# Substitutions in a minibinder against a PrcB-like protein

The starting design was an 89-residue, four-helix minibinder directed at the protease stability complex PrcB-like protein of Flavobacteriaceae.

Target sequence: MKAKIFTLLFISTIALFISCNNDDNSDIQSTEVNFTEIGKGALFGDGQEGISQSNLTITNTNDWKKLIAKMNSVNNVSNNFTETEINFNKFTIIAIFLEIKGGGWEIVTENVSENHNTISISTLETPFFTSVITQPFSIIKIPKTNKKIIVK

Starting binder sequence: SLEKIVRELSRVYQKLKEEYPEQKDNIEIIALYLFVKIAVPEKGKLSEEEKEKALAQLESTLERAKNLPDPDEDLIKDIEELIEEIKNQ

The two are predicted to dock like this:
């Protein structure tokens, strides 16, 4: 398929959405969950941090400290985290890592919702001005849960 | 607003990658090109830092486009033209 066709699909779909204000709720009988974005950024050690594309659920301090140590193993990326001491009796951490990407991407957590069995986390990959090849991440704090985590 | 347009670009990008996984590299290159192209109509509003970052991103995107197994020459030309447009601001 030629690049012109994808360009037209991008432009036409964007124009249609701007004209219509659509609400894309996917979960029936779901409730919003309050979340705190602990950190958003990117790893830029060319994969030397040893963290694959993944969605991690962190439920204790030892695992949280191990994750931060891995993330900081090449470059310091946790300086901008809003919290580093987490009460895991009250909270669960969800850490989302994308694949290593060509420059210009970040991941944003837009919404967290729940139903009786599941926590659903809605994310969006967004472009921004950068040339650095990076591995985007988003780390959020939610109320402690044993529910299944689905990242959409 | 620019933020709203960029958010919708991101949604289309994710949907197209899902629907056409074999074209993911082209879809990503086009999305990056369009992001910069949408931002450029604000000519004279980009800071020198923003111009420098946009050019660096486009040069990287151009290199990726040229190194694909079946390069799209029209897309490469479009990226080259945008680079020159920004340089001439």
């Amino acid at each position: 398929m030629k690049a012109k066709i994808f360009t037209l699909l991008f432009i036409s779909t964007i124009a249609l959405f701007i004209s219509c204000n659509n609400d894309d709720n996917s979960d029936i009988q779901s409730t919003e969950v309050n979340f705190t974005e602990i950190g958003k950024g990117a790893l830029f050690g060319d994969g030397q941090e040893g963290i694959s594309q993944s969605n991690l659920t962190i439920t204790n301090t030892n695992d949280w400290k191990k994750l931060i140590a891995k993330m900081n193993s090449v470059n310091n990326v946790s300086n901008n985290f809003t919290e580093t001491e987490i009460n895991f009796n009250k909270f669960t951490i969800i850490a989302i890592f994308l694949e290593i990407k060509g420059g210009g991407w970040e991941i944003v957590t837009e919404n967290v919702s729940e139903n009786h069995n599941t926590i659903s986390i809605s994310t969006l990959e967004t472009p921004f001005f950068t040339s650095v090849i990076t591995q985007p991440f988003s780390i959020i704090k939610i109320p402690k849960t044993n529910k299944k985590i689905i990242v959409k | 607003s620019l933020e709203k347009i960029v958010r919708e670009l991101s949604r289309v990008y994710q949907k197209l990658k899902e629907e056409y996984p074999e074209q993911k590299d082209n879809i990503e290159i086009i999305a990056l090109y369009l992001f910069v192209k949408i931002a450029v109509p604000e000519k004279g509003k980009l800071s020198e830092e923003e111009k420098e970052k946009a050019l660096a991103q486009l040069e990287s995107t151009l290199e990726r486009a040229k190194n694909l197994p079946d390069p799209d020459e029209d897309l490469i030309k479009d990226i080259e033209e945008l680079i020159e447009e920004i340089k001439n601001q």

Binder helices 1 and 2 lay against a hydrophobic target helix bearing F6, F10 and I14, and reached target W105 and the strand around E125. Helices 2 and 3 met target F129, while helix 4 touched target A3. All structures and effects described here were computed, and none was measured.

Each round altered the baseline, meaning the best design so far, and its substitutions were kept only if the prediction improved. Substituted positions always belong to the binder.

## Round 1

V to A at position 36 was paired with D to T at position 70. In helix 2, V36 had touched target F129; D70, in a loop, had no persistent contact.

With both in place, the target was predicted to be engaged better, and the pair was carried forward. A36 still met target F129, T70 remained free, and binder Q14 and Q57 gained hydrogen bonds to the target backbone at T123 and F128, respectively. A smaller residue may have eased the fit, although neither substitution was tested alone.

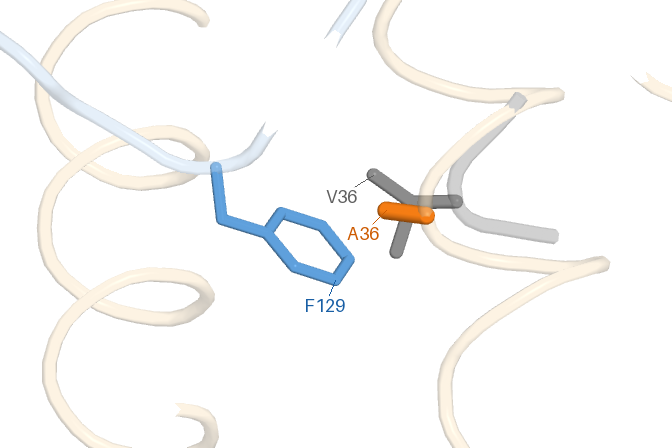
V to A at position 36 beside target F129, with the old side chain gray, the new one orange and target residues blue. These views use one predicted model apiece and draw its polar contacts as dashes; some don't hold up in repeat predictions, and the text doesn't count them.

## Round 2

Helix 2 received E to Q at position 28 and I to W at position 30. E28 had formed a salt bridge with target K101 and a hydrogen bond with W105; I30 had rested against target A3, F6 and F10.

In this variant, the modelled association was much weaker than in the baseline. Q28 only grazed the target, although W30 added a hydrogen bond to target T7. The lost charge, the bulky indole or both may have been responsible.

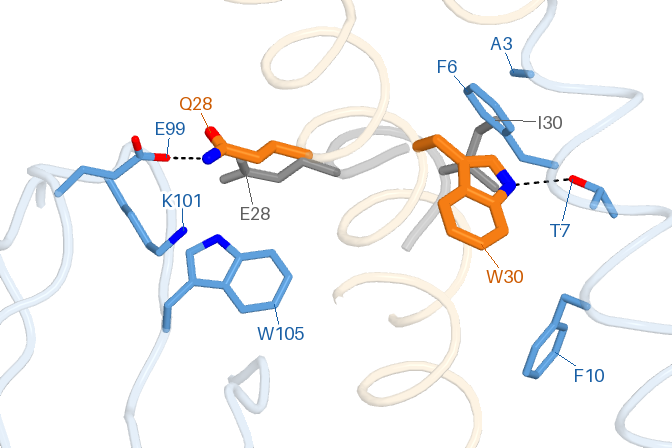
E to Q at position 28 and I to W at position 30, with target A3, F6, T7, F10, K101 and W105.

## Round 3

Helix 1 received L to A at position 2 and R to L at position 11. L2 had no lasting contact, whereas R11 had formed a salt bridge with target E110.

The binder bearing both was predicted to hold the target better and became the baseline. A2 stayed clear, while L11 settled against target L124. This hydrophobic contact may have been worth more than the salt bridge, though a contribution from A2 could not be excluded.

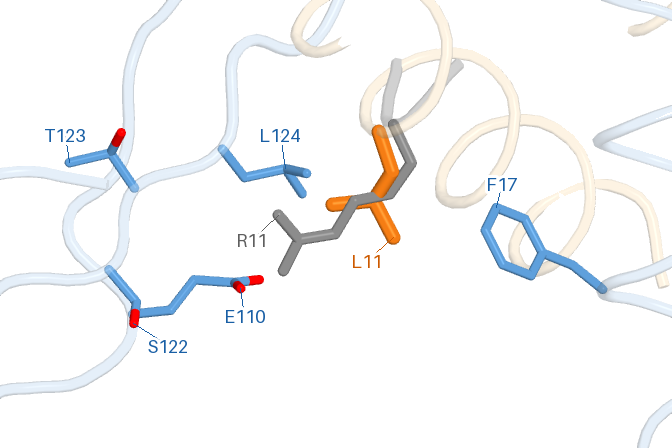
R to L at position 11, with target E110 and L124.

## Round 4

E to Q at position 8 accompanied Q to I at position 57. E8, in helix 1, had lain against target I14 and F17. Q57, in helix 3, had touched target F129 and T130 and hydrogen-bonded to the F128 backbone.

The pair seemed to diminish predicted affinity sharply. Q8 kept the same neighbors, while I57 met target G103 and F129 but could not form the side-chain hydrogen bond. The cost could not be assigned to either substitution.

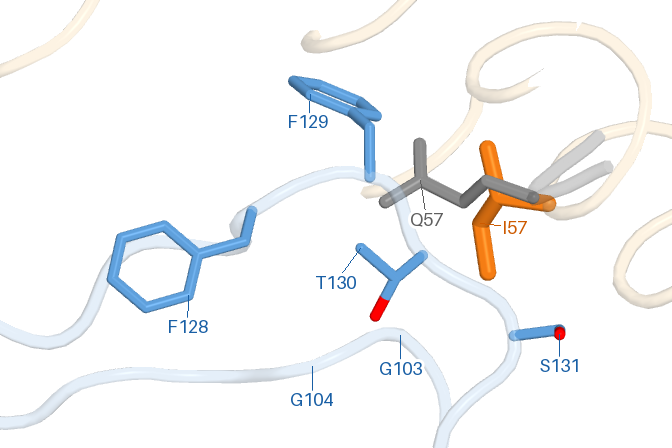
Q to I at position 57, with target G103, F128, F129 and T130.

## Round 5

The substitutions were L to Y at position 9 and Y to L at position 20. L9, in helix 1, had contacted target F10 and I14; Y20, in the following loop, had covered target M1 and F6.

With these in place, modelled engagement was far worse than for the baseline. Y9 also reached target P127, L20 lost target M1, and binder Y13 lost its hydrogen bond to target K101. Crowding at position 9 or reduced coverage at position 20 could explain this.

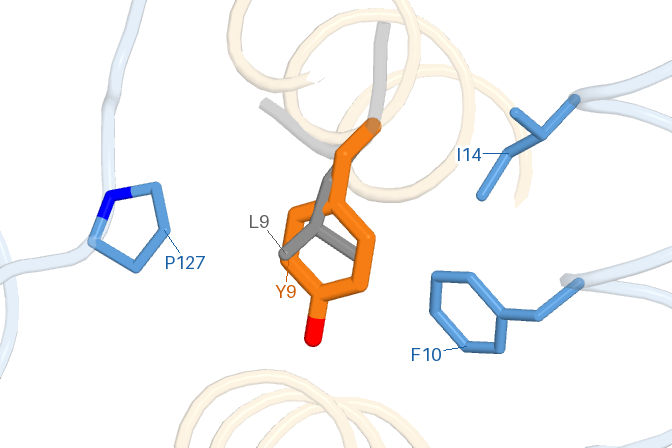
L to Y at position 9, with target F10, I14 and P127.

## Round 6

In helix 2, I to V at position 27 was combined with the reversion A to V at position 36. I27 had touched target F6 and F10, and A36 target F129.

The computed association was weaker than in the baseline. Both valines kept those partners, but the hydrogen bond from binder Q57 moved from the backbone of target F128 to that of T130. This agreed with round 1 in suggesting a preference for alanine at position 36, although the shorter V27 may also have fitted less snugly.

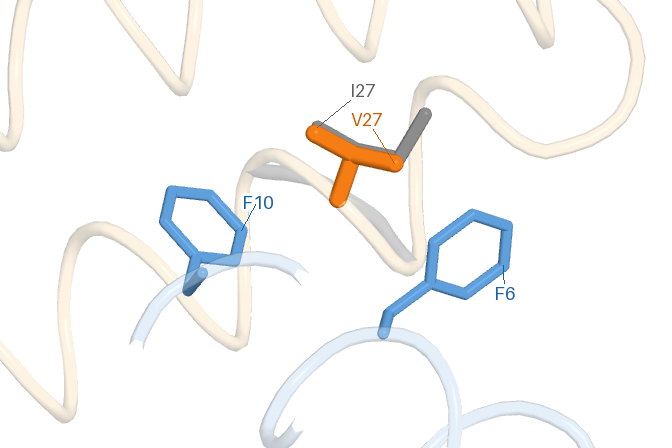
I to V at position 27, with target F6 and F10.

## Round 7

K to N at position 17 was made alongside I to Y at position 27. K17, in helix 1, had formed salt bridges with target E99 and E125, despite lying near K101. I27 had sat against target F6 and F10.

This binder was expected to adhere far less well than the baseline. N17 had no stable contact, while Y27 stayed beside both phenylalanines. Losing the salt bridges was a plausible cause, as was a poor fit of the larger ring.

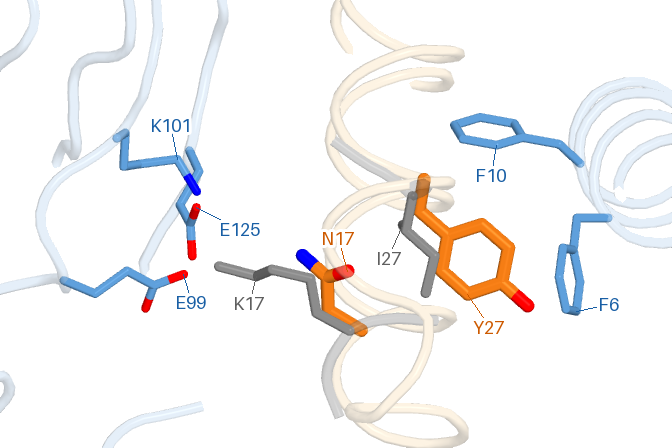
K to N at position 17 and I to Y at position 27, with target F6, F10, E99, K101 and E125.

## Round 8

Helix 1 received R to W at position 7 and Y to W at position 13. R7 had paired with target E110 and touched L124. Y13 had nestled among target F10, K101, W105 and E125, hydrogen-bonding to K101.

The substitutions appeared to lower predicted affinity, and the binder shifted on the target. W7 lay against target V108, E110 and L124 without a salt bridge, and W13 touched only target P127. The tyrosine's site may not have accommodated an indole.

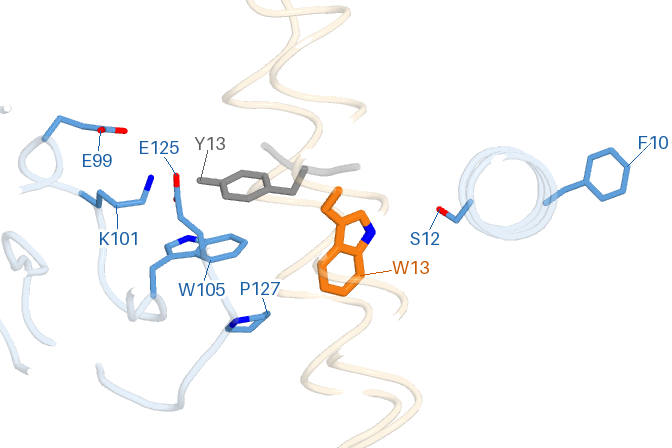
Y to W at position 13, with target F10, K101, W105, E125 and P127.

## Round 9

Y to R at position 13 was paired with L to F at position 34. Y13 had bridged target F10, K101, W105 and E125, and L34, in helix 2, had touched target F10.

With this pair, predicted engagement fell far below the baseline. No reliable binding arrangement emerged, so new contacts could not be read. Arginine may have been repelled by target K101, or phenylalanine may have crowded target F10.

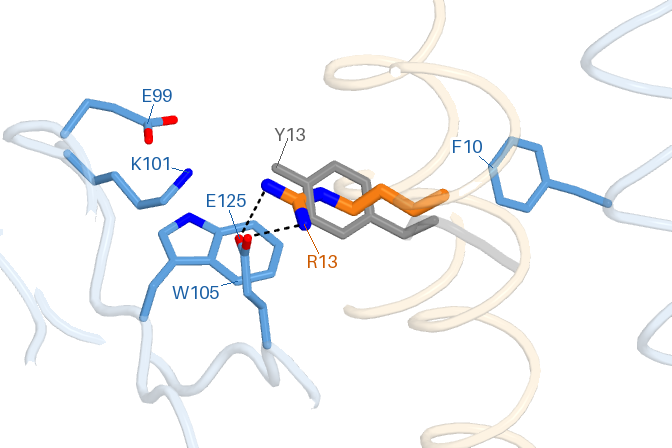
Y to R at position 13, with target F10, E99, K101, W105 and E125.

## Round 10

E to Q at position 8 returned, now with A to V at position 31. E8 had contacted target I14 and F17; A31, in helix 2, had sat against target F10 and W105.

The modelled association was much weaker than in the baseline. Q8 now met target F17 and I18. V31 kept both aromatic partners, but binder Y13 lost touch with target F10, suggesting crowding. Q8 was also suspect, having featured in round 4.

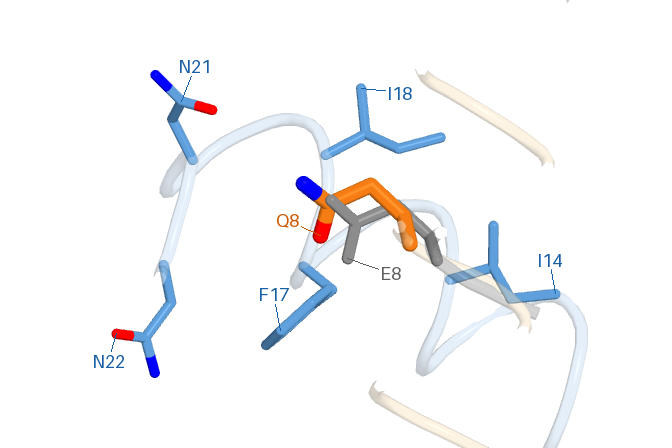
E to Q at position 8, with target I14, F17 and I18.

## Round 11

L to Y at position 16 accompanied A to R at position 31. L16, in helix 1, had rested on target L9 and F10, and A31 on target F10 and W105.

The resulting binder was predicted to hold far less well than the baseline, and its placement was too uncertain to interpret. Both substitutions added bulk and polarity beside target F10, where space was probably limited.

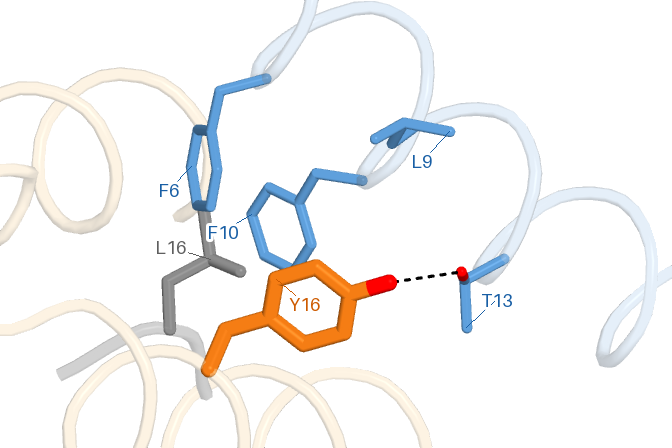
L to Y at position 16, with target F6, L9, F10 and T13.

## Round 12

The sole substitution was E to K at position 18, in helix 1. E18 had made no sustained contact with the target.

The substitution seemed to enhance predicted affinity and was carried forward. K18 was likewise out of contact, so direct interactions did not explain the gain. Longer-range attraction to the target's acidic residues was one possibility.

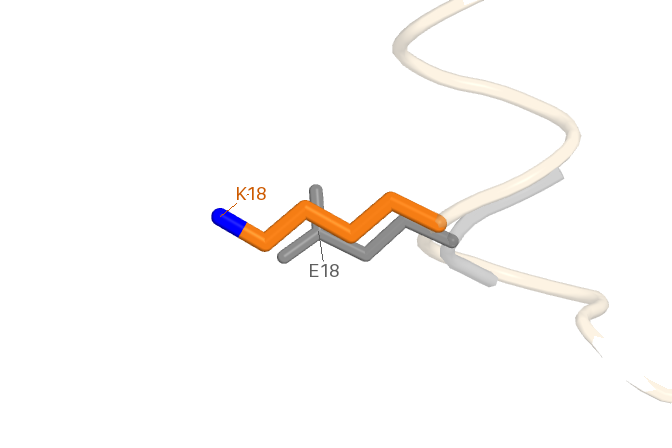
E to K at position 18, with no target residue close enough to be drawn.

## Round 13

V to I at position 12 was combined with E to I at position 28. V12, in helix 1, had touched target F10 and T13. E28 had lain against target K101 and hydrogen-bonded to W105 and the G102 backbone.

With both present, computed engagement was worse than for the baseline. I12 additionally reached target I14, but I28 made only glancing contact. As in round 2, replacing the glutamate removed polar interactions, which may have outweighed any added packing.

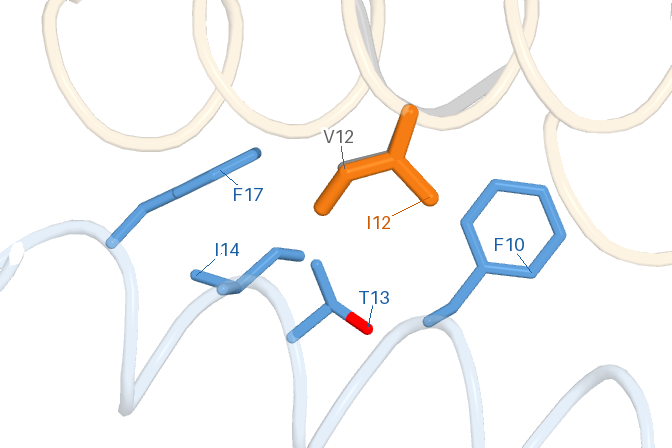
V to I at position 12, with target F10, T13, I14 and F17.

## Round 14

Helix 2 received L to I at position 32 and F to W at position 35. L32 had touched target W105, and F35 had lain along target P127, F128 and F129.

The predicted association was far weaker than in the baseline. Both new residues kept those partners, but binder V6 lost target P127 and binder A31 lost target W105. The larger ring or the β-branched isoleucine may have pushed neighboring contacts apart.

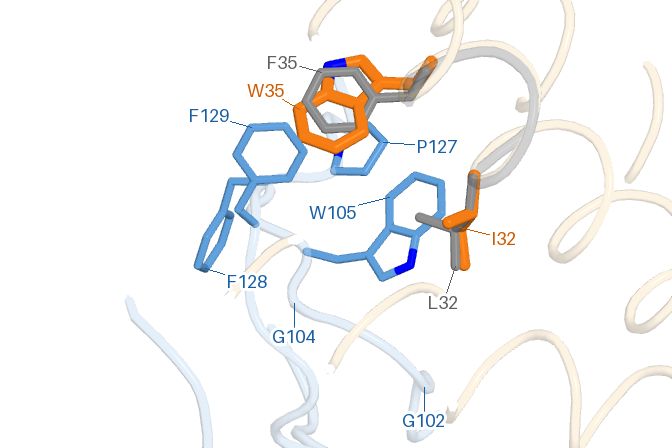
L to I at position 32 and F to W at position 35, with target W105, P127, F128 and F129.

## Round 15

L to A at position 32 was paired with Q to Y at position 57. L32 had contacted target W105, and Q57 had hydrogen-bonded to the backbone of target F128.

This binder was expected to adhere about as well as the baseline, which was retained. A32 lost contact, Y57 lay against target F128 and F129, and binder E28 lost its hydrogen bond to target W105. Aromatic packing may have offset these losses.

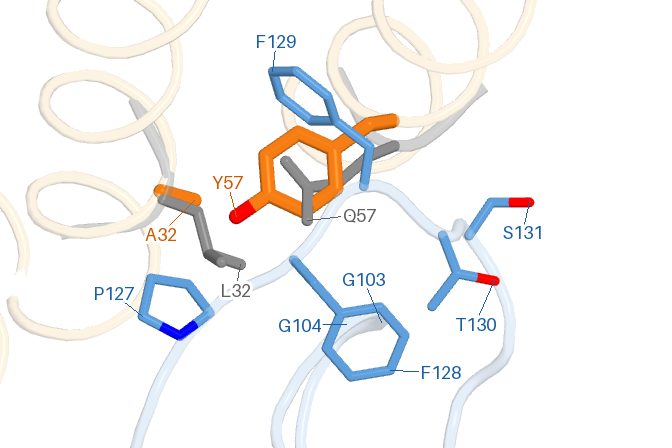
L to A at position 32 and Q to Y at position 57, with target P127, F128, F129 and T130.

## Round 16

Helix 3 received A to R at position 54 and, again, Q to Y at position 57. Both original residues had touched target F129, with Q57 also meeting target F128 and T130.

The pair seemed to leave predicted affinity intact and was not kept. R54 stayed against target F129, while Y57 covered target G103 and F128 through T130. This edge appeared to tolerate larger residues, with ring contacts perhaps replacing the glutamine's hydrogen bond.

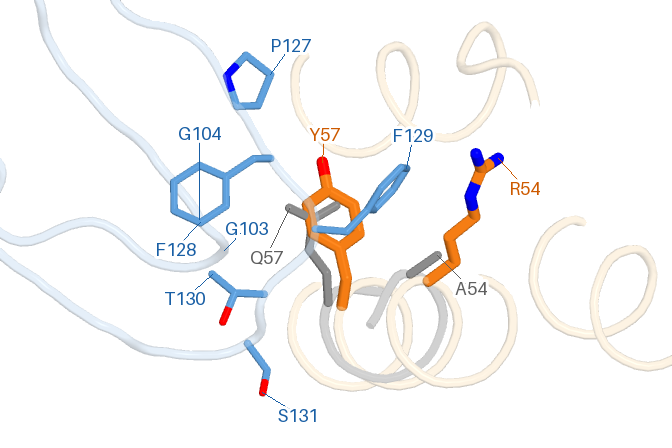
A to R at position 54 and Q to Y at position 57, with target G103, F128, F129 and T130.

## Round 17

F to A at position 35 was tested alone. F35 had spanned target P127, F128 and F129.

With alanine in place, modelled engagement was far worse than for the baseline. A35 reached only target P127, and binder E28 lost its hydrogen bond to the target G102 backbone. The phenyl ring probably anchored helix 2 on this hydrophobic patch.

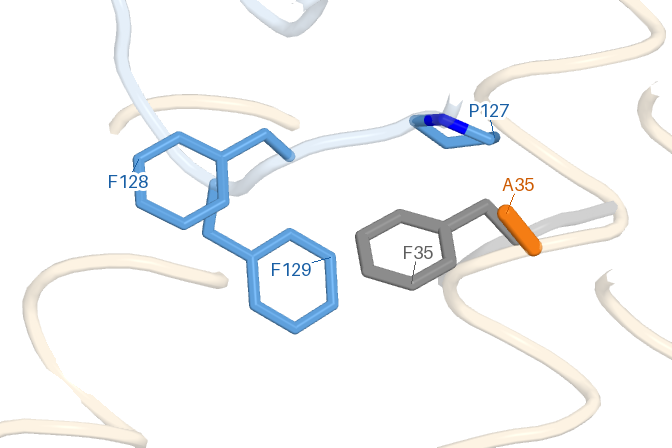
F to A at position 35, with target P127, F128 and F129.

## The final design and what the predictions favored

The best design came from round 12 and carried A2, L11, K18, A36 and T70. Its predicted binding was far better than that of the start, and its interface was modelled with confidence.

Final binder sequence: SAEKIVRELSLVYQKLKKEYPEQKDNIEIIALYLFAKIAVPEKGKLSEEEKEKALAQLESTLERAKNLPTPDEDLIKDIEELIEEIKNQ

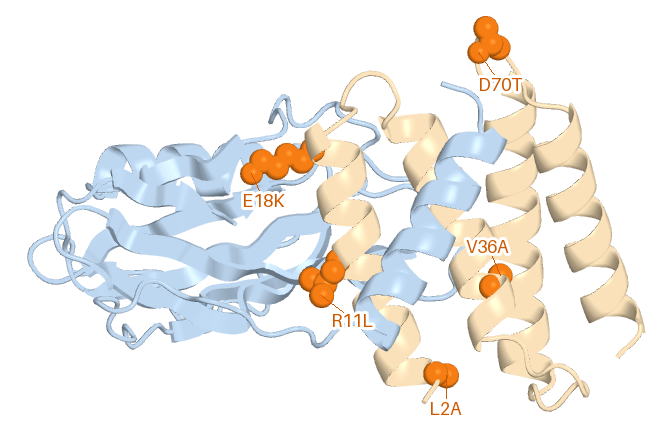
The final complex, with the target pale blue, the binder pale orange and side chains differing from the start as orange spheres.

The predictions favored a closely fitted hydrophobic surface around target F6 and F10, supplied by binder L9, L16, I27, I30, A31 and L34. They also favored phenylalanine at position 35, against target P127 through F129, with a small residue at position 36 and leucine at position 11 beside target L124.

At the polar margin, the preferred binder residues were Y13 between target F10 and K101, K17 facing target E99 and E125, and E28 near target G102 and W105. Lysine was favored at position 18, outside the interface, while A32, R54 and Y57 were tolerated in the combinations tried.

The changes to avoid were added bulk around target F10, replacement of binder E8, Y13, K17 or E28, and either shrinking or enlarging binder F35. Only K18 and A35 were tested alone, so the other preferences remained inferences from paired substitutions.